Engineer: The surface in question belongs to an NLP/P60 family protein from Blattabacterium. It spans a helix, several strands and nearby loops, mixing hydrophobic and polar side chains. The binder is a helical minibinder of 68 residues.

The target sequence: MFTPYRYGGKTKTGIDCSAFIKNVFASYKISLPRISYHQAKKGFFVPKEQIEKGDLLFFATGTSKKINHVGMVIHVSPNNIFFIHASTSNGVIISQLYQKYWNHRFIMARRILYSS

The starting binder: MMSEKEKMLKEMKEMLEKMPKEAKEIKEILKALYDRYEKYVEEGKDEEKIYSVYYAFKFIIELFAKNN

A model of the two together, with the target as the first chain:
Amino acid sequence: MFTPYRYGGKTKTGIDCSAFIKNVFASYKISLPRISYHQAKKGFFVPKEQIEKGDLLFFATGTSKKINHVGMVIHVSPNNIFFIHASTSNGVIISQLYQKYWNHRFIMARRILYSS
Amino acid sequence: MMSEKEKMLKEMKEMLEKMPKEAKEIKEILKALYDRYEKYVEEGKDEEKIYSVYYAFKFIIELFAKNN
């Protein structure tokens, strides 16, 4: 662990970002894998400039480029993309993709929900 | 009258209370968003931050409604 949160619920350190996302999608009757790295393989790739509300954003927050964090886009503005995710230090929060911390750690976006 | 922020909070509470018991996982998410919104308002966070929580709440309700 190197950030306030950790994924998976299998570590003692973390609020479970991927469990949060899994729960949201379960209400839509979509069964997602438990681990964010596996969630990153669902749906189809979305170019950054085509990100829309409902898309999943995947990040690498550790020392490697391995995906270990996930959030869901809730609002898109001309200058930013807002996403909801679980954070160990703050629980469920809203963050901005183009904020330096998140932008530098962003790996890719996936779309599982076709229309909102 | 009530402020726009207070109206939104009341709306969120009403929607949360109307959620069926079978929707336990989604209700827990919605409750977390409700609590976050309330906390942000109490702390005087800027409106962009406060309203983004409201937008997230409404979007999740819409997702649930479309599939149920």

Analyst: All the structures and binding effects here are computed predictions, not laboratory measurements. The starting binder has no reliable placement on the target. Each candidate mutates the best design so far and is compared with it.

Engineer: Is predicted binding better after E25V in helix 2, with A65K and N67Y in helix 3, or not?

Analyst: Better, yes. The binder now settles into place, with V25 against target N23 and Y67 against target Y28, I30 and L113. K65 finds no consistent partner. An aromatic ring plausibly suits that hydrophobic patch, but this candidate cannot separate the three mutations. All are carried forward.

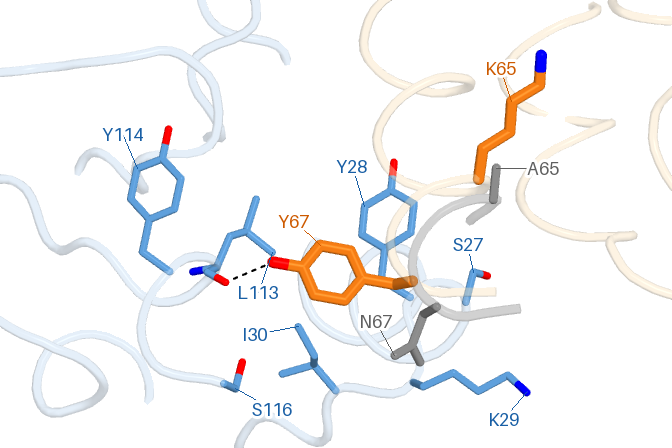
N67Y and A65K near target S27, Y28, K29, I30, L113, Y114 and S116, with old side chains gray, new ones orange and target residues blue. Throughout, dashed lines are the polar contacts of just the one model drawn; the text counts only contacts that most of the models share.

Engineer: Is it a worse binder after F64Y, in helix 3?

Analyst: No, it is predicted to bind better. Both rings only graze target S27 and Y28, so the contacts don't explain the benefit of the added hydroxyl. Y64 stays.

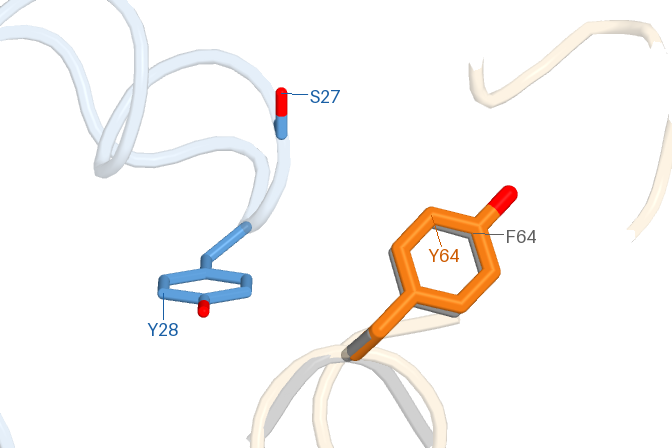
F64Y beside target S27 and Y28.

Engineer: Would you expect Y55H, also in helix 3, to loosen the hold?

Analyst: Yes, the predicted hold loosens. Histidine rests on target H75 as tyrosine does, but binder A56 loses its contact with target I94. The smaller, more polar ring may seat this stretch of helix less well. Y55 remains.

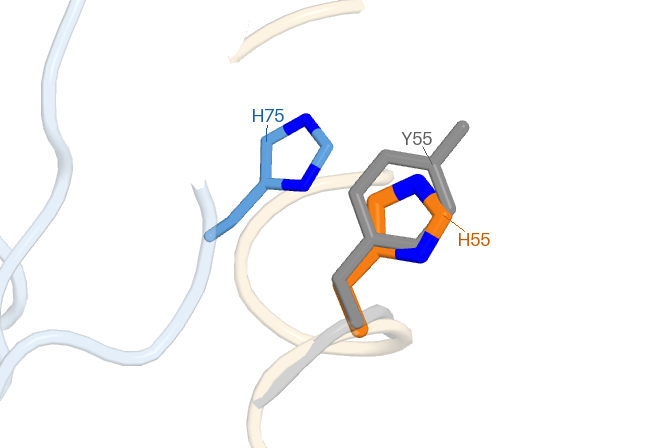
Y55H beside target H75.

Engineer: Is binding better after E28L and R36M in helix 2, plus F59W in helix 3?

Analyst: No, it's predicted to be worse, and the binder sits differently. F59 lies against target K53, G54 and I74, whereas W59 meets target F2 and I94. Position 36 trades a hydrogen bond to the target's V92 backbone for packing on F20, and position 28, previously without a steady partner, meets target Y28. Tryptophan may be too bulky for the original site, though any of the three could drive the shift. None is kept.

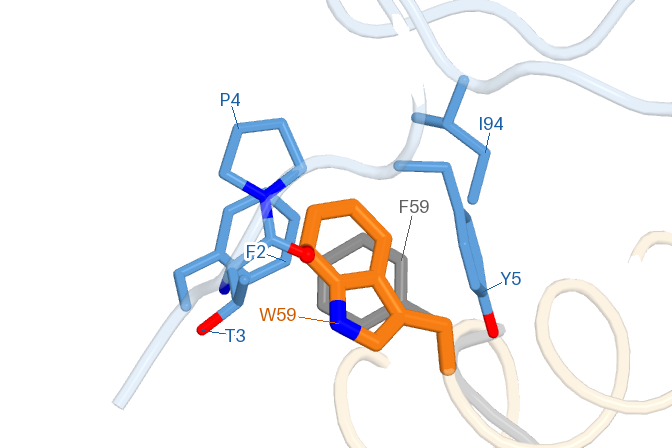
F59W with target F2, T3, P4, Y5 and I94, the old binder overlaid on the new pose.

Engineer: Does I60L, in helix 3, make a worse binder than the best design so far?

Analyst: No, modelled binding improves. Either residue makes a backbone hydrogen bond to target Y28. Leucine generally suits helices better than beta-branched isoleucine, but the contacts themselves offer no explanation. L60 is carried forward.

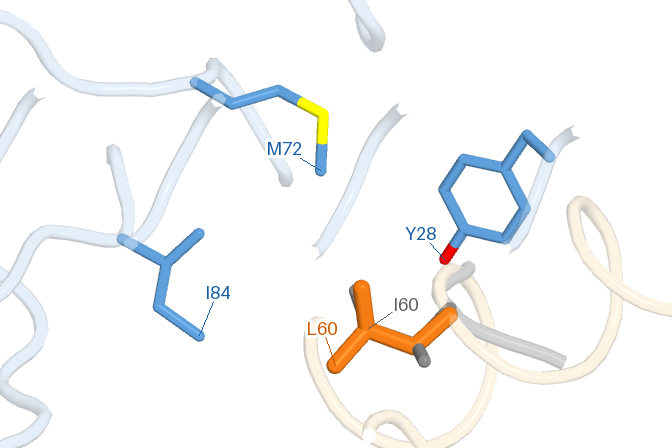
I60L near target Y28, M72 and I84.

Engineer: Would K49V with Y55L, both in helix 3, loosen the hold?

Analyst: No, they are expected to tighten it. K49 has no steady contact, while V49 brushes target Q96. L55 takes over tyrosine's packing on target H75, so that contact needs no aromatic ring. Binder R36 also gains a hydrogen bond to the target's N90 backbone. Both mutations stay, with the credit unresolved.

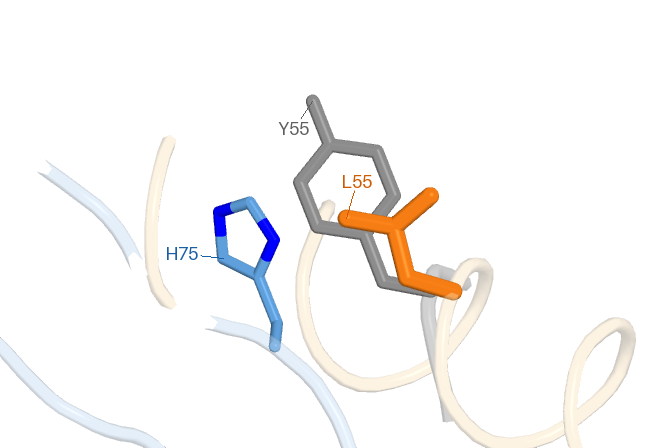
Y55L beside target H75.

Engineer: Is binding better after Y64V, K66E and Y67L, at the end of helix 3, or not?

Analyst: Not. It's predicted to be far worse, with no dependable placement. Before the change, Y64 lies on target Y28, K66 hydrogen-bonds to the target's Y114 backbone, and Y67 covers target Y28, I30 and L113. Removing both rings and a hydrogen bond donor probably unfastens this end, though each mutation's share is unknown. All are dropped.

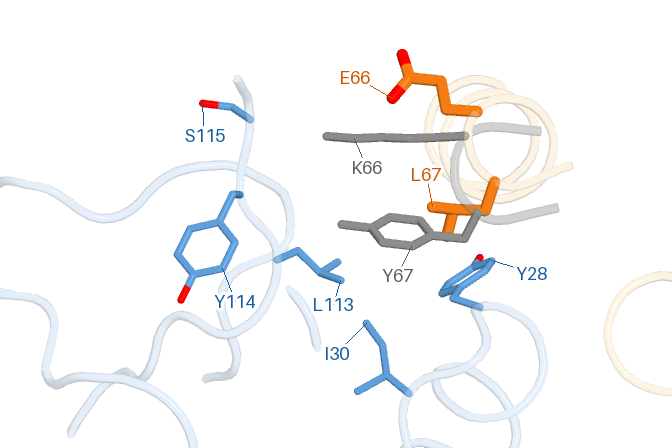
Y67L and K66E overlaid on the earlier pose, near target Y28, I30, L113, Y114 and S115.

Engineer: Is it a worse binder after A56Y and L63I, in helix 3?

Analyst: Yes, far worse in the prediction, which cannot place it reliably. A56 fits against target I74 and I94, and L63 against target Y28, M72 and L113. Tyrosine may overfill the alanine's space, and isoleucine's branching may spoil the leucine's fit. Neither is kept.

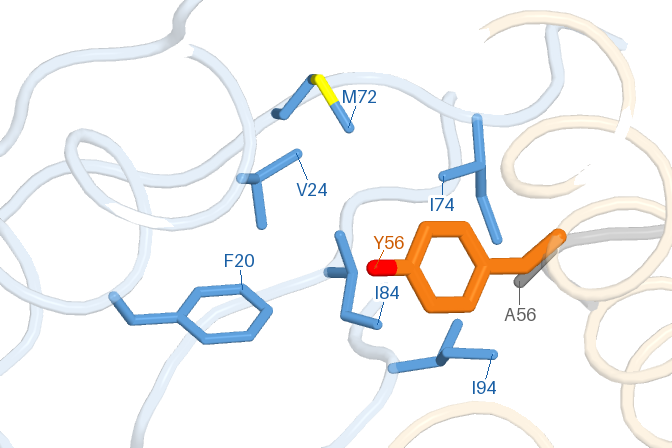
A56Y among target F20, V24, M72, I74, I84 and I94.

Engineer: Would you expect L55E to loosen the hold?

Analyst: Yes, the computed hold loosens greatly. Glutamate still lies on target H75, but binder A56 loses target I94, just as with histidine at 55. Since tyrosine and leucine both fare better, I infer that this position favors substantial nonpolar surface. L55 stays.

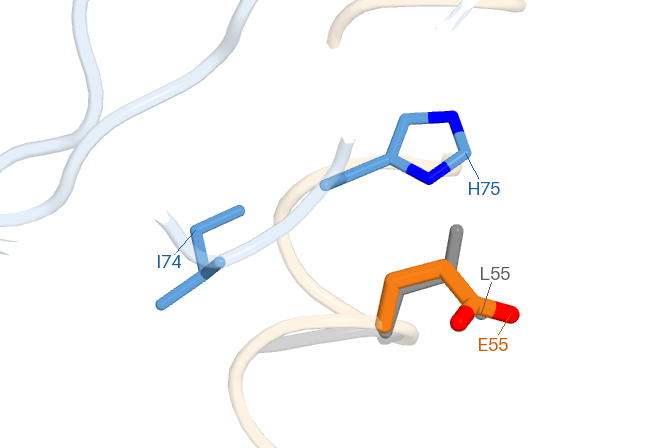
L55E beside target I74 and H75.

Engineer: Is binding better after Y67N, which restores the starting residue?

Analyst: No, predicted binding is far worse. Asparagine keeps contact with target Y28 but gives up I30 and L113, and binder K66 loses its hydrogen bond to the target's Y114 backbone. This isolates the value of Y67, whose ring apparently spans the patch and steadies its neighbor. Y67 is retained.

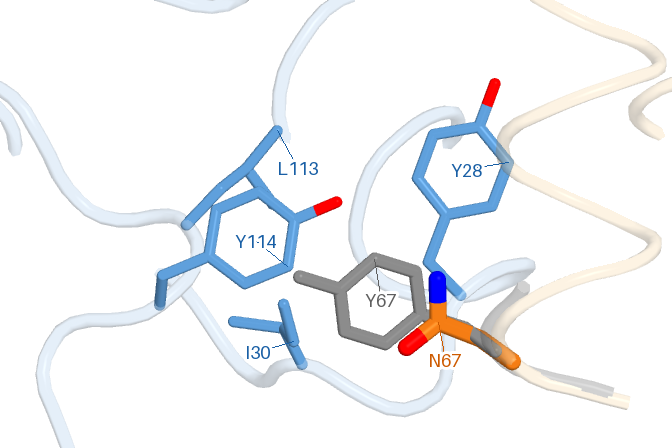
Y67N near target Y28, I30, L113 and Y114.

Engineer: Is it a worse binder after I29T and R36L, in helix 2?

Analyst: No, it is predicted to bind better. T29 keeps isoleucine's contact with target F20. Position 36 exchanges hydrogen bonds to the target's N90 and V92 backbone for packing on I93. Meanwhile binder V25 gains target V24, and binder L33 gains target I94. Broader hydrophobic packing along helix 2 may outweigh the lost bonds. The mutations go forward as a pair.

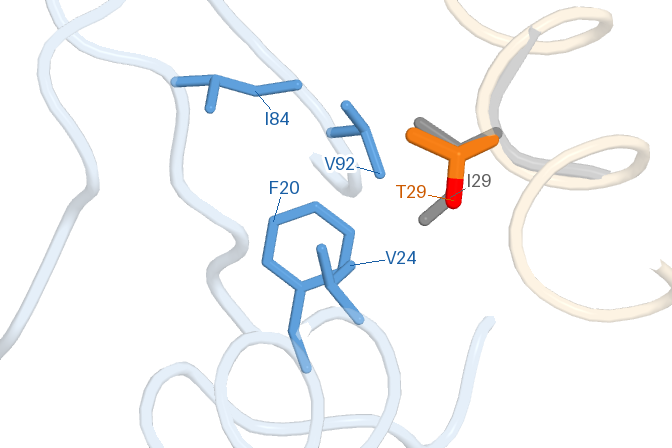
I29T near target F20, V24, I84 and V92.

Engineer: Would V25A with L63K loosen the hold?

Analyst: Yes, the modelled hold is far looser. Alanine loses valine's contacts with target N23 and V24. Lysine keeps target Y28 and L113 but loses M72, and brings a charge to a hydrophobic site. Binder Y64 gains target S27, yet binder L33 leaves target I94 and binder N68 loses its hydrogen bond to target K29. Either mutation could be responsible, and both are dropped.

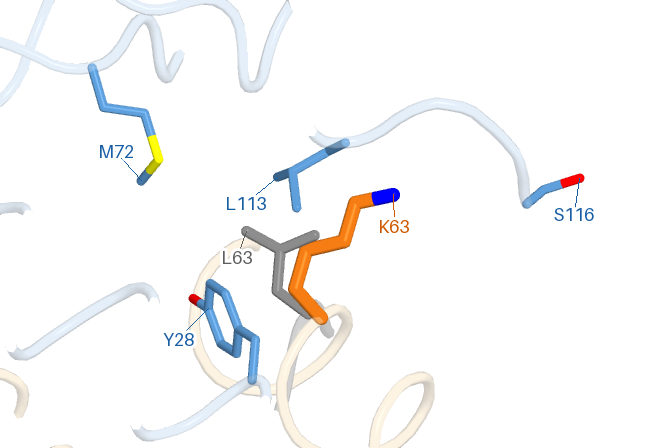
L63K near target Y28, M72, L113 and S116.

Engineer: Is binding better after A56R, or not?

Analyst: Not. It's predicted to be far worse, and the binder has no convincing position. Alanine sits against target I74, where a long, charged arginine probably cannot fit. The earlier candidate containing A56Y is also consistent with limited room here. A56 stays.

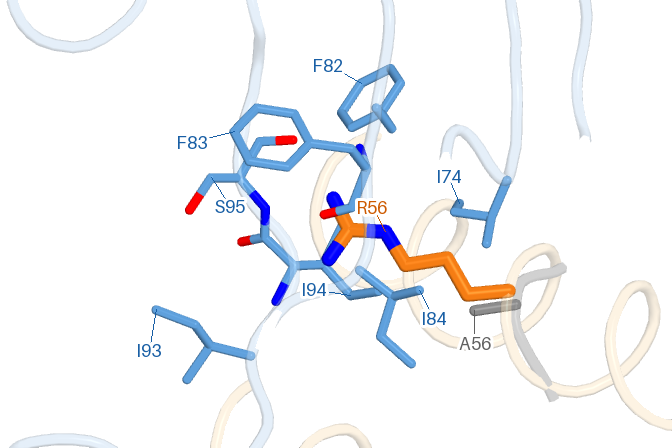
A56R overlaid on the earlier pose, among target I74, F82, F83, I84, I93, I94 and S95.

Engineer: Is it a worse binder after L60I than the best design so far?

Analyst: No, it is predicted to bind about the same. The backbone hydrogen bond to target Y28 persists. Leucine's earlier advantage doesn't reappear, so it may depend on the surrounding sequence. With no gain from reverting, L60 remains.

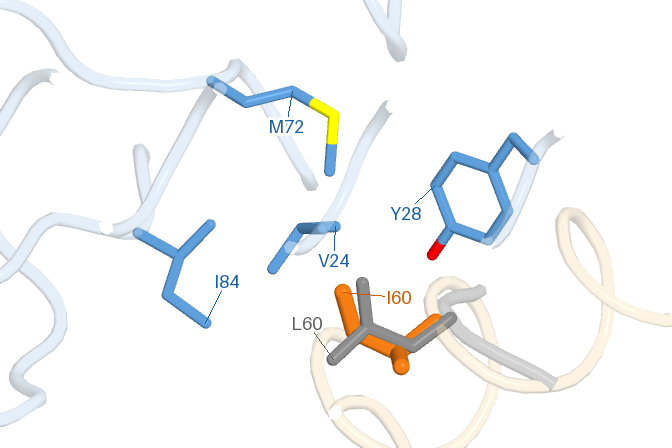
L60I near target V24, Y28, M72 and I84.

Engineer: Would you expect E47P, in helix 3, to loosen the hold?

Analyst: No, the predicted hold is essentially unchanged. Neither residue has a steady contact with the target. Proline often disrupts helices, but is probably tolerated this near the start of one. E47 is kept.

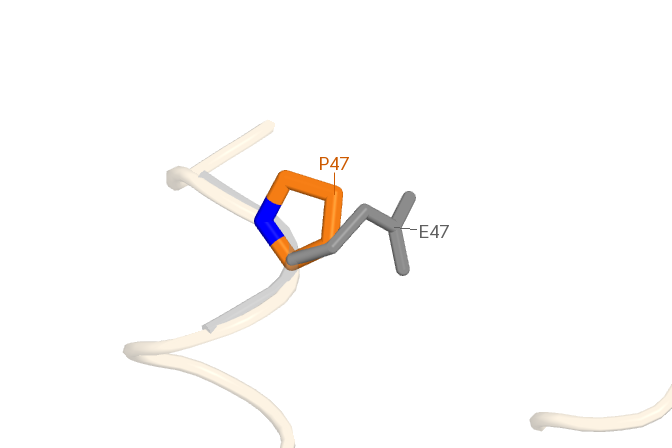
E47P, with no target residue close enough to be drawn.

Engineer: Is binding better after V25K together with L60I?

Analyst: No, computed binding is worse. Valine packs against target N23 and V24, whereas lysine only skims N23 and S27. Position 60 keeps its backbone bond to target Y28, but binder N68 loses its bond to target K29. Because L60I alone makes little difference, V25K is the likely cause, perhaps through lost compact, nonpolar packing. Neither is adopted.

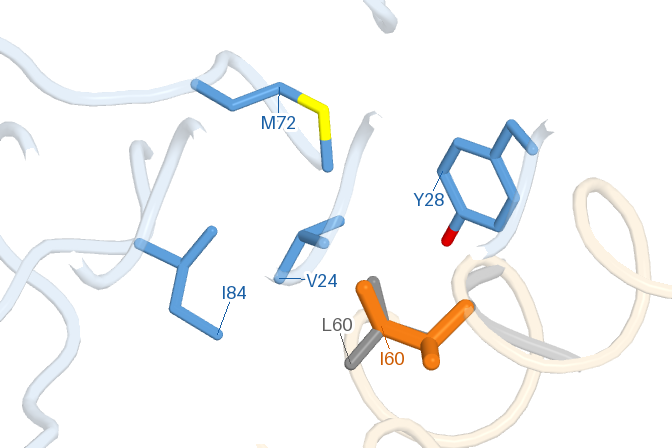
L60I in this candidate, with target V24, Y28, M72 and I84.

Engineer: Is it a worse binder after V25H and Y67S?

Analyst: Yes, it is expected to bind far worse. Histidine replaces valine's packing with glancing contacts to target N23 and S27. Serine touches target Y28 and hydrogen-bonds to its backbone, but misses I30 and L113. Binder L33 also loses target I94, and binder L63 loses target M72. This echoes Y67N, although H25 may contribute. Both are dropped.

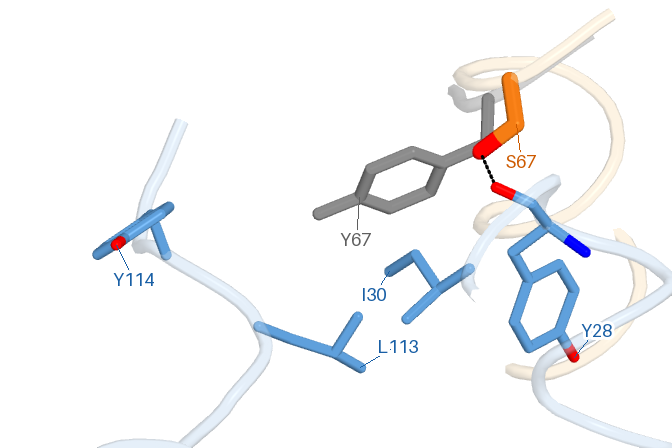
Y67S near target Y28, I30, L113 and Y114.

Engineer: Would V25H, with V53L and Y64S in helix 3, loosen the hold?

Analyst: Yes, the predicted hold loosens sharply. Position 25 moves from target N23 and V24 to S27, and serine only brushes target Y28, where Y64 packs. L53 meets target I94 more fully than valine does, but binder L33 loses that same partner. Binder L63 loses target M72, and binder N68 its hydrogen bond to the target's S27 backbone. The local gain apparently cannot offset these losses, and no single mutation can be blamed. None is kept.

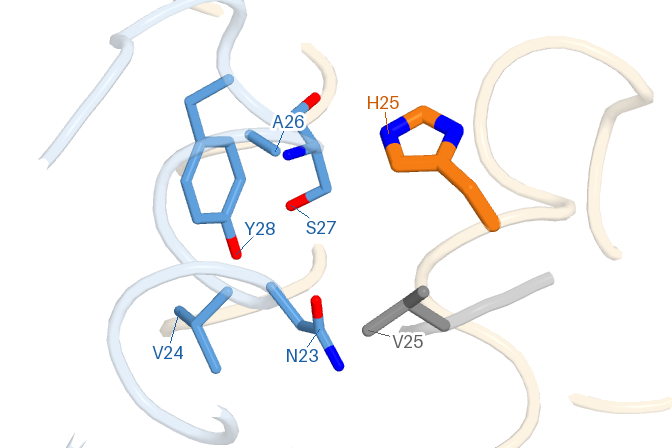
V25H near target N23, V24, A26, S27 and Y28.

Engineer: Which design is best overall?

Analyst: The one carrying E25V, I29T, R36L, K49V, Y55L, I60L, F64Y, A65K and N67Y. It is predicted to bind far better than the start, with a confidently modelled interface.

Its sequence: MMSEKEKMLKEMKEMLEKMPKEAKVIKETLKALYDLYEKYVEEGKDEEVIYSVYLAFKFLIELYKKYN

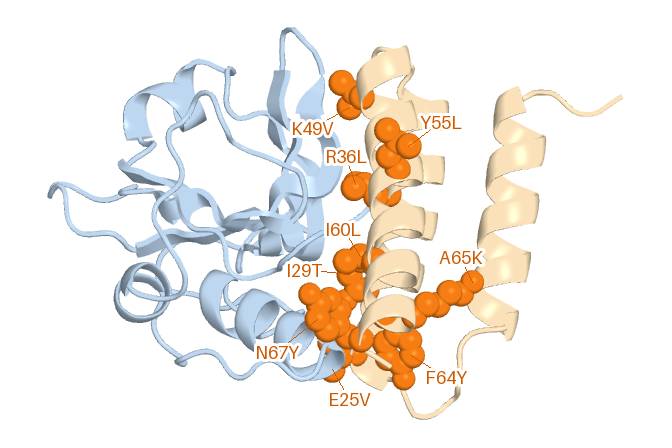
The whole final complex, with the target pale blue, the binder pale orange and side chains that differ from the start as orange spheres.

Engineer: What does this target want from a binder?

Analyst: The predictions favor a largely hydrophobic face built from helices 2 and 3. On helix 2, V25, I26 and T29 cover the target's helix around F20, V24 and Y28, while A32, L33 and L36 meet its strands at I84, V92, I93 and I94. Compact, nonpolar valine appears to suit 25, since candidates with alanine, lysine or histidine there all fare worse, though each has other mutations.

On helix 3, they favor leucine at 55 against target H75, a small alanine at 56 against target I74, and a large ring at 67 across target Y28, I30 and L113. Tyrosine is preferred to phenylalanine at 64. F59 and L63, both touching target M72, look worth keeping, though that evidence comes from combined mutations. Hydrogen bonds flank this face, from binder E48 to target S77, binder K66 to the target's Y114 backbone, and binder N68 to target K29 and the S27 backbone.

The predictions argue against histidine or glutamate at 55, bulk at 56, small polar residues at 67 and, less certainly, charge at 25 or 63. They leave some freedom at 47, and between leucine and isoleucine at 60.